Student: The target is a DUF982 domain-containing protein from Ensifer: MVESWNKCVIISLPELDGAQIVWTPNKATVLLGENWPAASGVAYFDAVDKCSDAMVGTYPWEQVRVAFIAAIAEAKVTRLR

The starting antibody Fv, numbered sequentially along each of its heavy (HC) and light (LC) chains, is: VH: QVQLVQSGAEVKKPGSSVKVSCKASGGSISDGAISWVRQAPGQGLEWMGWIVPKYGTINYAQKFQGRVIITADESSNTAYMELNSLKSEDTAVYYCAKRDIPDYYSGSRSHGETKEIWGQGTMVTVSS VL: DIVLTQTPLSLPVSLGDQASISCRSSQSHLSKILPLFLHWYLQKPGQSPKLLIYKGSNRASGVPDRFSGSGSGTDFTLKISRVEAEDLGVYFCSQAVQDSLPTFGAGTKLELK

Tutor: All structures here are modeled, so every effect on binding is a prediction rather than a measurement.

Student: What does LC Lys55→Tyr do? This CDR-L2 lysine forms salt bridges with target Asp49 and Asp53.

Tutor: The variant is far less likely to bind, by the model, so the starting design stays. No reliable pose emerges. The aspartates lie a helical turn apart, and neutral tyrosine presumably cannot replace a positive charge between them.

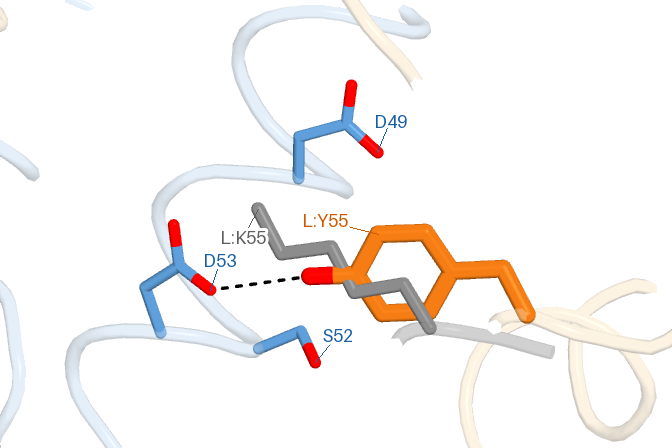
LC Lys55→Tyr beside target Asp49, Ser52 and Asp53, with the old side chain gray, the new one orange and target residues blue. These views use one predicted model apiece and draw its polar contacts as dashes; the description keeps to bonds found in a majority of the models.

Student: How about HC Val52→Thr with LC His29→Ser? The CDR-H2 valine rests against target Gly57, and the CDR-L1 histidine hydrogen-bonds to target Glu34.

Tutor: The pair is expected to enhance affinity and becomes the best design so far. Thr52 hydrogen-bonds to the Gly57 backbone, Ser29 only grazes Glu34, and CDR-H2 gains contacts with target Tyr59 and Trp61. Threonine's added hydroxyl may explain the gain, though neither substitution is tested alone.

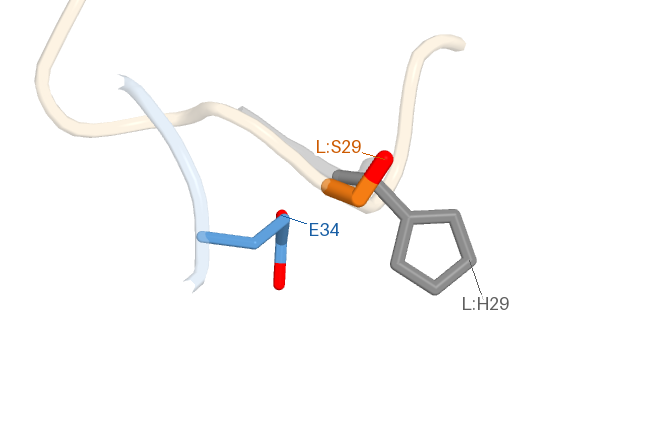
LC His29→Ser beside target Glu34.

Student: In CDR-H3, HC Ile101 brushes target Thr58 and HC Tyr104 lies against target Tyr59. What about Ile101→Leu with Tyr104→Pro?

Tutor: Predicted affinity is about unchanged, and neither is kept. Leu101 settles against Thr58 while Pro104 nearly loses Tyr59, so a small gain may offset a small loss.

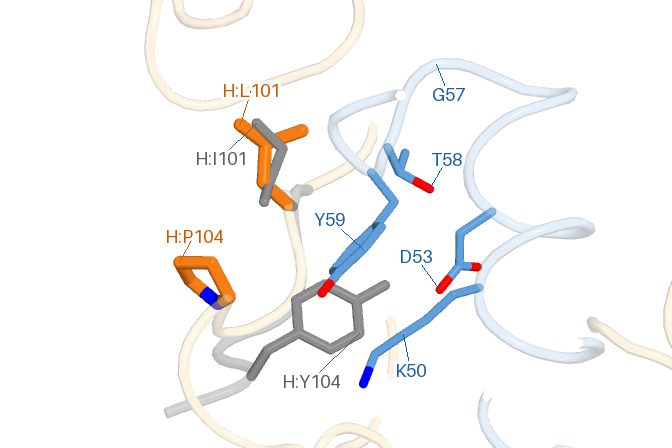
HC Ile101→Leu and Tyr104→Pro near target Asp53, Thr58 and Tyr59.

Student: And LC Ile33→Thr, in CDR-L1? The isoleucine sits against target Gly33 and Val48.

Tutor: That is expected to hurt, so isoleucine stays. Threonine touches target Tyr44 and Val48, but the backbone hydrogen bond from LC Leu30 to target Glu34 disappears. A smaller, polar side chain may fill this space between helices less well.

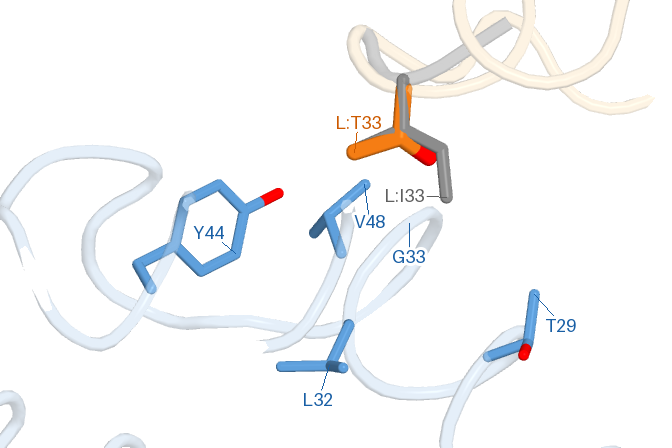
LC Ile33→Thr among target Gly33, Tyr44 and Val48.

Student: Besides making that bond, LC Leu30 contacts target Val30, Gly33 and Glu34. What happens with Leu30→Glu?

Tutor: The calculation has no clear preference, and leucine stays. Glutamate only skims Gly33, while LC Ile33 picks up target Thr29 and Leu32, which may compensate.

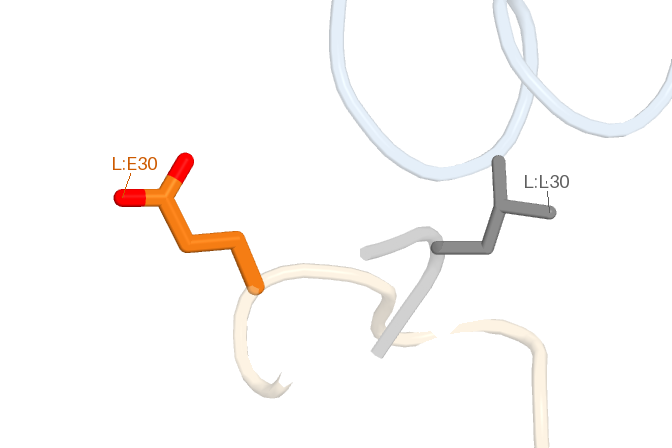
LC Leu30→Glu, with the old binder overlaid on the new pose and no target residue near enough to draw.

Student: Suppose HC Tyr104→His comes with LC Lys55→Leu, changing the residues that meet target Tyr59 and the two aspartates?

Tutor: This variant is strongly disfavored by the calculation and is dropped. It has no dependable pose to inspect. Since the earlier variant with proline at HC 104 is tolerated, losing the lysine's charge is the likelier cause.

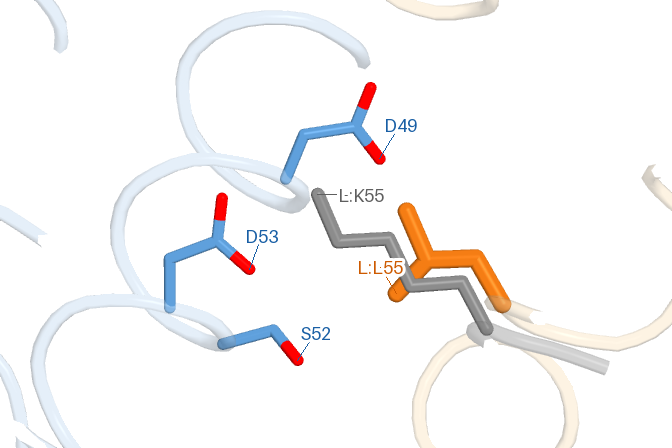
LC Lys55→Leu beside target Asp49, Ser52 and Asp53.

Student: What of HC Thr52→Gly with HC Tyr55→Asn? Thr52 bonds to the target Gly57 backbone, and Tyr55, also in CDR-H2, covers target Tyr59 and Pro60.

Tutor: Binding is about as likely as before, by the model, so neither is adopted. Gly52 hardly reaches Gly57, and Asn55 has no lasting contact. New packing of HC Ala33 against target Thr58 and LC Ala96 against target Met55 may make up the difference.

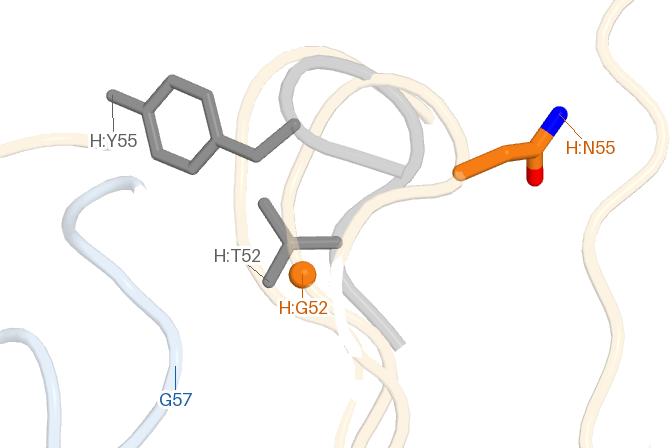
HC Thr52→Gly and Tyr55→Asn near target Gly57, with the old binder overlaid on the new pose.

Student: And HC Tyr55→Phe with HC Arg99→Lys? Alongside the tyrosine's contacts, this CDR-H3 arginine leans on target Val56 and Thr58.

Tutor: They are expected neither to help nor to hurt, and are left out. Phe55 covers target Thr58, Tyr59 and Pro60, and Lys99 keeps the arginine's partners. Retaining a ring and a long cationic chain apparently preserves the fit.

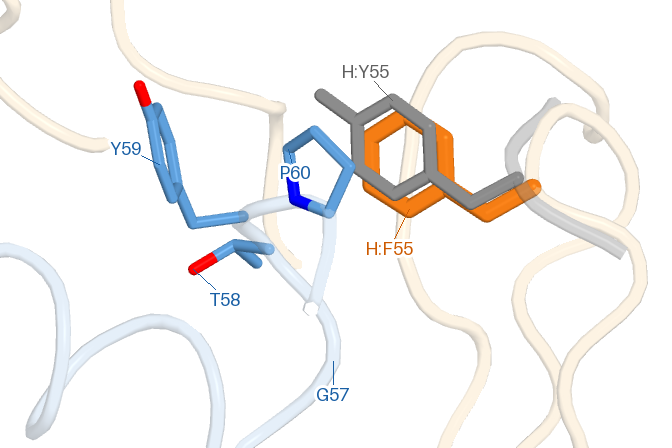
HC Tyr55→Phe beside target Thr58, Tyr59 and Pro60.

Student: In CDR-L1, LC Lys32 grazes target Gly33 and Ala39, while LC Phe37 nestles among target Thr29, Val48, Cys51, Ser52 and Met55. How does Lys32→Val with Phe37→Leu fare?

Tutor: It is expected to reduce affinity and is set aside. Val32 meets target Ala39 and Phe45, but Leu37 retains only Ser52. Losing the ring's broad contact is a plausible cause, although the valine may contribute.

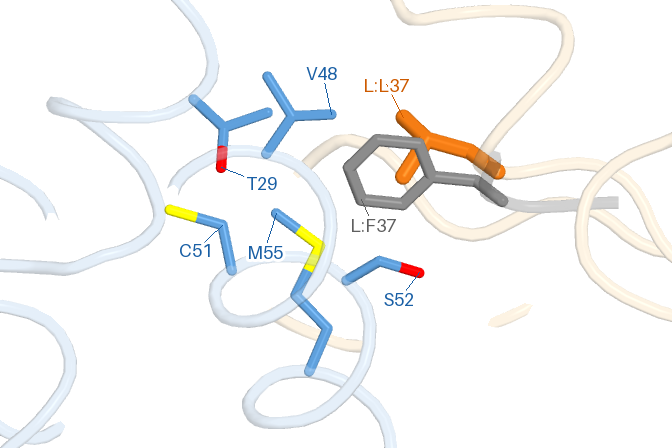
LC Phe37→Leu among target Thr29, Val48, Cys51, Ser52 and Met55.

Student: What about LC Ile33→Leu, at the contact with target Gly33 and Val48?

Tutor: The calculation disfavors it, so isoleucine remains. Leucine keeps both partners and adds target Leu32, but other contacts go, including LC Phe37 with Val48 and HC Thr57 with target Trp61. Different branching may subtly change how the binder sits.

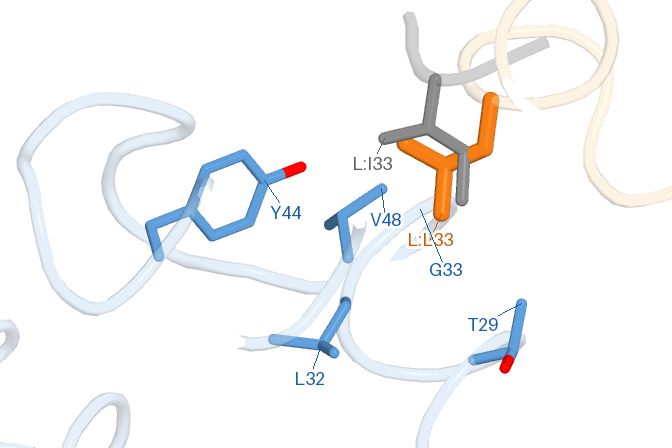
LC Ile33→Leu among target Leu32, Gly33 and Val48.

Student: HC Ala33, in CDR-H1, touches target Gly57, and HC Tyr55 covers target Tyr59 and Pro60. What follows from Ala33→Val with Tyr55→Ile?

Tutor: A large drop in affinity is expected, and both are discarded. The pose shifts, both new residues make only glancing contact, and HC Trp50 loses its hydrogen bond to the target Met55 backbone and its packing against Gly57 and Trp61. Other variants tolerate replacing Tyr55, so crowding by valine is a reasonable but unproven suspect.

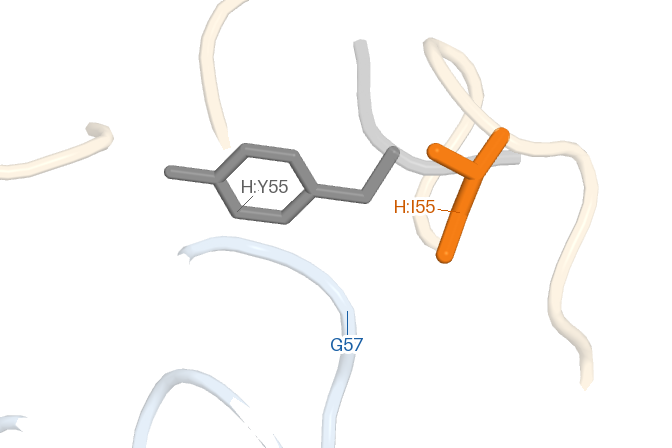
HC Tyr55→Ile near target Gly57, with the old binder overlaid on the new pose.

Student: How about LC Ser29→Tyr with LC Lys55→Asn? The serine brushes target Glu34, and the lysine bridges target Asp49 and Asp53.

Tutor: By the model, this variant is less likely to bind, and it is not kept. Tyr29 lies against target Val30 and Glu34, but Asn55 merely grazes target Ser52. HC Arg109 gains a salt bridge to Asp49, perhaps cushioning the loss of the lysine.

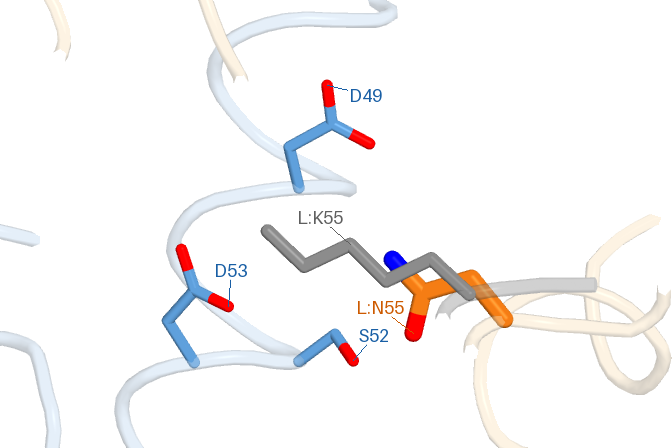
LC Lys55→Asn beside target Asp49, Ser52 and Asp53.

Student: And HC Tyr104→Pro with LC Ala96→Val? The tyrosine rests on target Tyr59, and the CDR-L3 alanine just reaches target Met55.

Tutor: The calculation puts it level with the best design so far, which stands. Pro104 makes no stable contact, while Val96 packs against Met55 and LC Ser29 hydrogen-bonds to target Glu34, possibly an even trade.

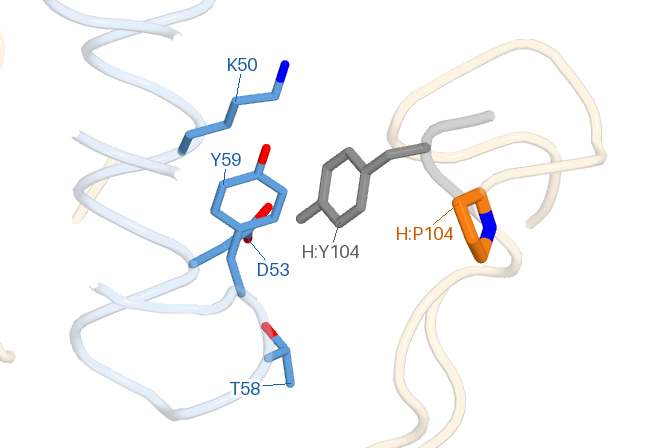
HC Tyr104→Pro near target Lys50, Asp53, Thr58 and Tyr59.

Student: What does LC Ile33→Arg do where isoleucine meets target Gly33 and Val48?

Tutor: It is expected to hurt and is dropped. Arginine hydrogen-bonds to target Tyr44 and the Leu32 backbone, but leaves Val48, and LC Leu30 loses its bond to target Glu34. The new polar contacts seem not to repay the disturbed packing.

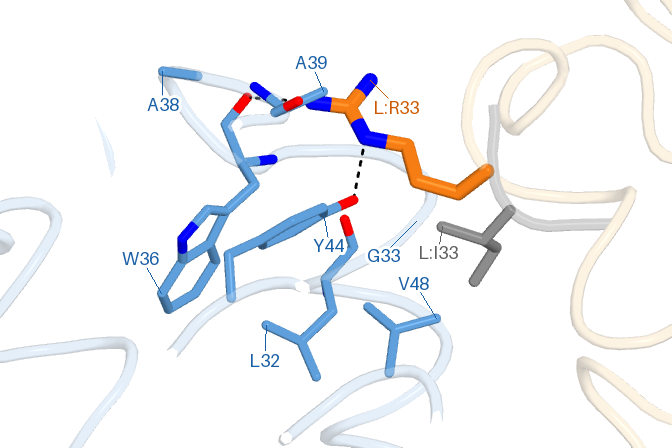
LC Ile33→Arg among target Leu32, Gly33, Ala39, Tyr44 and Val48.

Student: LC Leu36, in CDR-L1, touches target Val48 and hydrogen-bonds through its backbone to target Ser52. What about Leu36→Ala?

Tutor: This is favored by the calculation and becomes the best design so far. The backbone bond survives, and LC Ser29 bonds to target Glu34 in place of LC Leu30, while LC Phe37 loses target Val48 and Met55. Less bulk may let the loop settle, but the contacts do not clearly explain the gain.

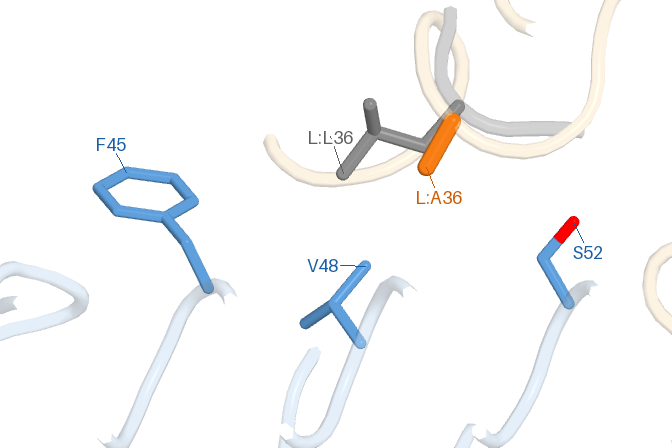
LC Leu36→Ala near target Phe45, Val48 and Ser52.

Student: How does HC Thr114→Val with LC Lys32→Arg fare? The CDR-H3 threonine has no persistent target contact, and the lysine skims target Gly33 and Ala39.

Tutor: Together they are expected to enhance affinity, and both carry forward. Arg32 hydrogen-bonds to the backbones of target Gly33 and Trp36 and rests on Ala39, while Val114 still lacks a steady partner. Arginine's several donors probably suit the carbonyls where this helix ends, though an indirect effect of valine remains possible.

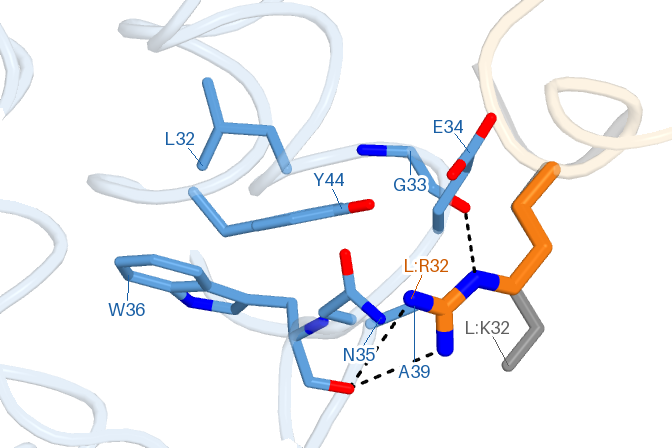
LC Lys32→Arg beside target Gly33, Trp36 and Ala39.

Student: And HC Tyr104→Pro with HC Ser106→Glu? Tyr104 now only brushes target Asp53, and Ser106 has no stable contact.

Tutor: Expected affinity hardly moves, so neither is retained. Neither new residue holds on to the target, suggesting that these CDR-H3 positions contribute little.

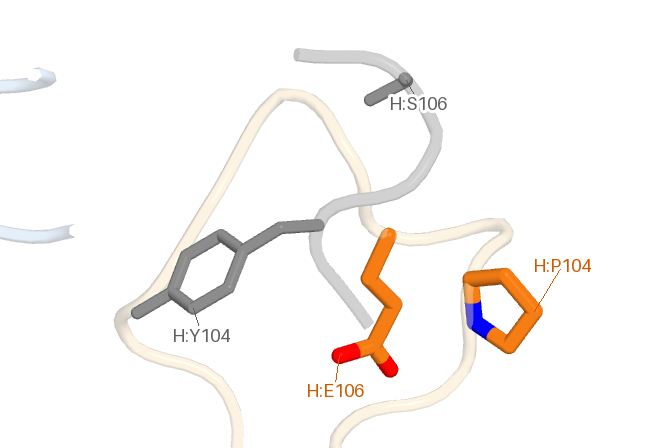
HC Tyr104→Pro and Ser106→Glu, with the old binder overlaid on the new pose and no target residue near enough to draw.

Student: What about LC Phe37→Val? The ring now contacts target Thr29, Cys51 and Ser52.

Tutor: Binding becomes far less likely, by the model, so phenylalanine stays. Valine keeps only a faint touch on Ser52. Like leucine earlier, it appears too small to span this patch across the helices.

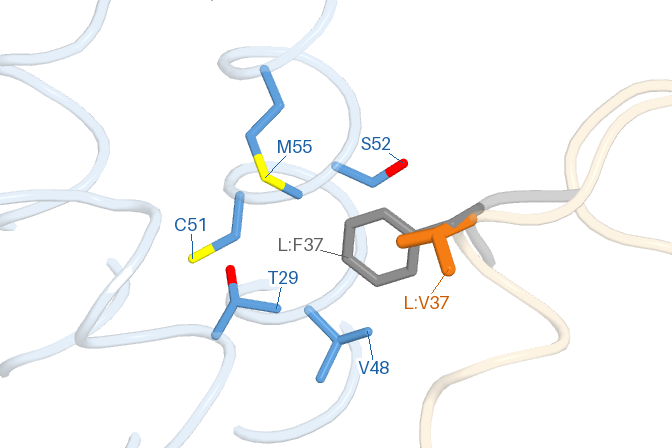
LC Phe37→Val among target Thr29, Cys51 and Ser52.

Student: Which design is best overall?

Tutor: The one combining HC Val52→Thr and Thr114→Val with LC His29→Ser, Lys32→Arg and Leu36→Ala. The calculation strongly favors it over the start, with moderate confidence in its interface. Its sequence is: VH: QVQLVQSGAEVKKPGSSVKVSCKASGGSISDGAISWVRQAPGQGLEWMGWITPKYGTINYAQKFQGRVIITADESSNTAYMELNSLKSEDTAVYYCAKRDIPDYYSGSRSHGEVKEIWGQGTMVTVSS VL: DIVLTQTPLSLPVSLGDQASISCRSSQSSLSRILPAFLHWYLQKPGQSPKLLIYKGSNRASGVPDRFSGSGSGTDFTLKISRVEAEDLGVYFCSQAVQDSLPTFGAGTKLELK

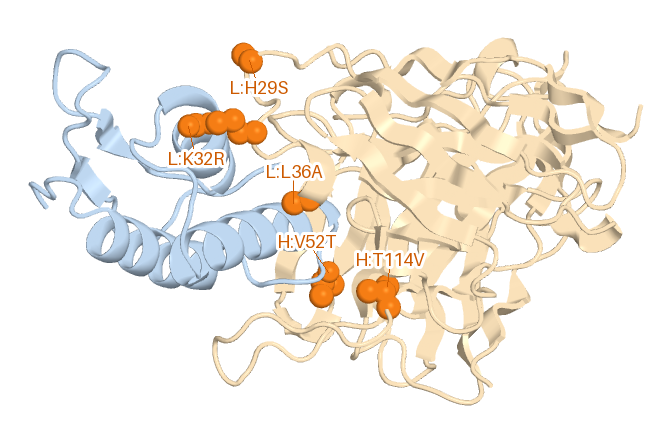
The whole final complex, with the target pale blue, the binder pale orange and side chains that differ from the start as orange spheres.

Student: So what does this target want from a binder?

Tutor: Along the target's helices, the predictions favor a positive lysine at LC 55 for Asp49 and Asp53, an aromatic ring at LC 37 over Thr29, Cys51 and Ser52, and isoleucine at LC 33 against Gly33 and Val48. They also prefer alanine to leucine at LC 36, where the backbone makes the bond.

Hydrogen bonds to the target's backbone recur: HC Trp50 to Met55, HC Thr52 to Gly57, and LC Arg32 to Gly33 and Trp36. The threonine and arginine arrive in paired substitutions, however, so their individual worth is uncertain.

The predictions argue against neutral residues at LC 55, smaller aliphatic ones at LC 37, threonine, leucine or arginine at LC 33, and HC Val33 combined with Ile55. LC 30, HC 104 and HC 106 appear to leave more room for change.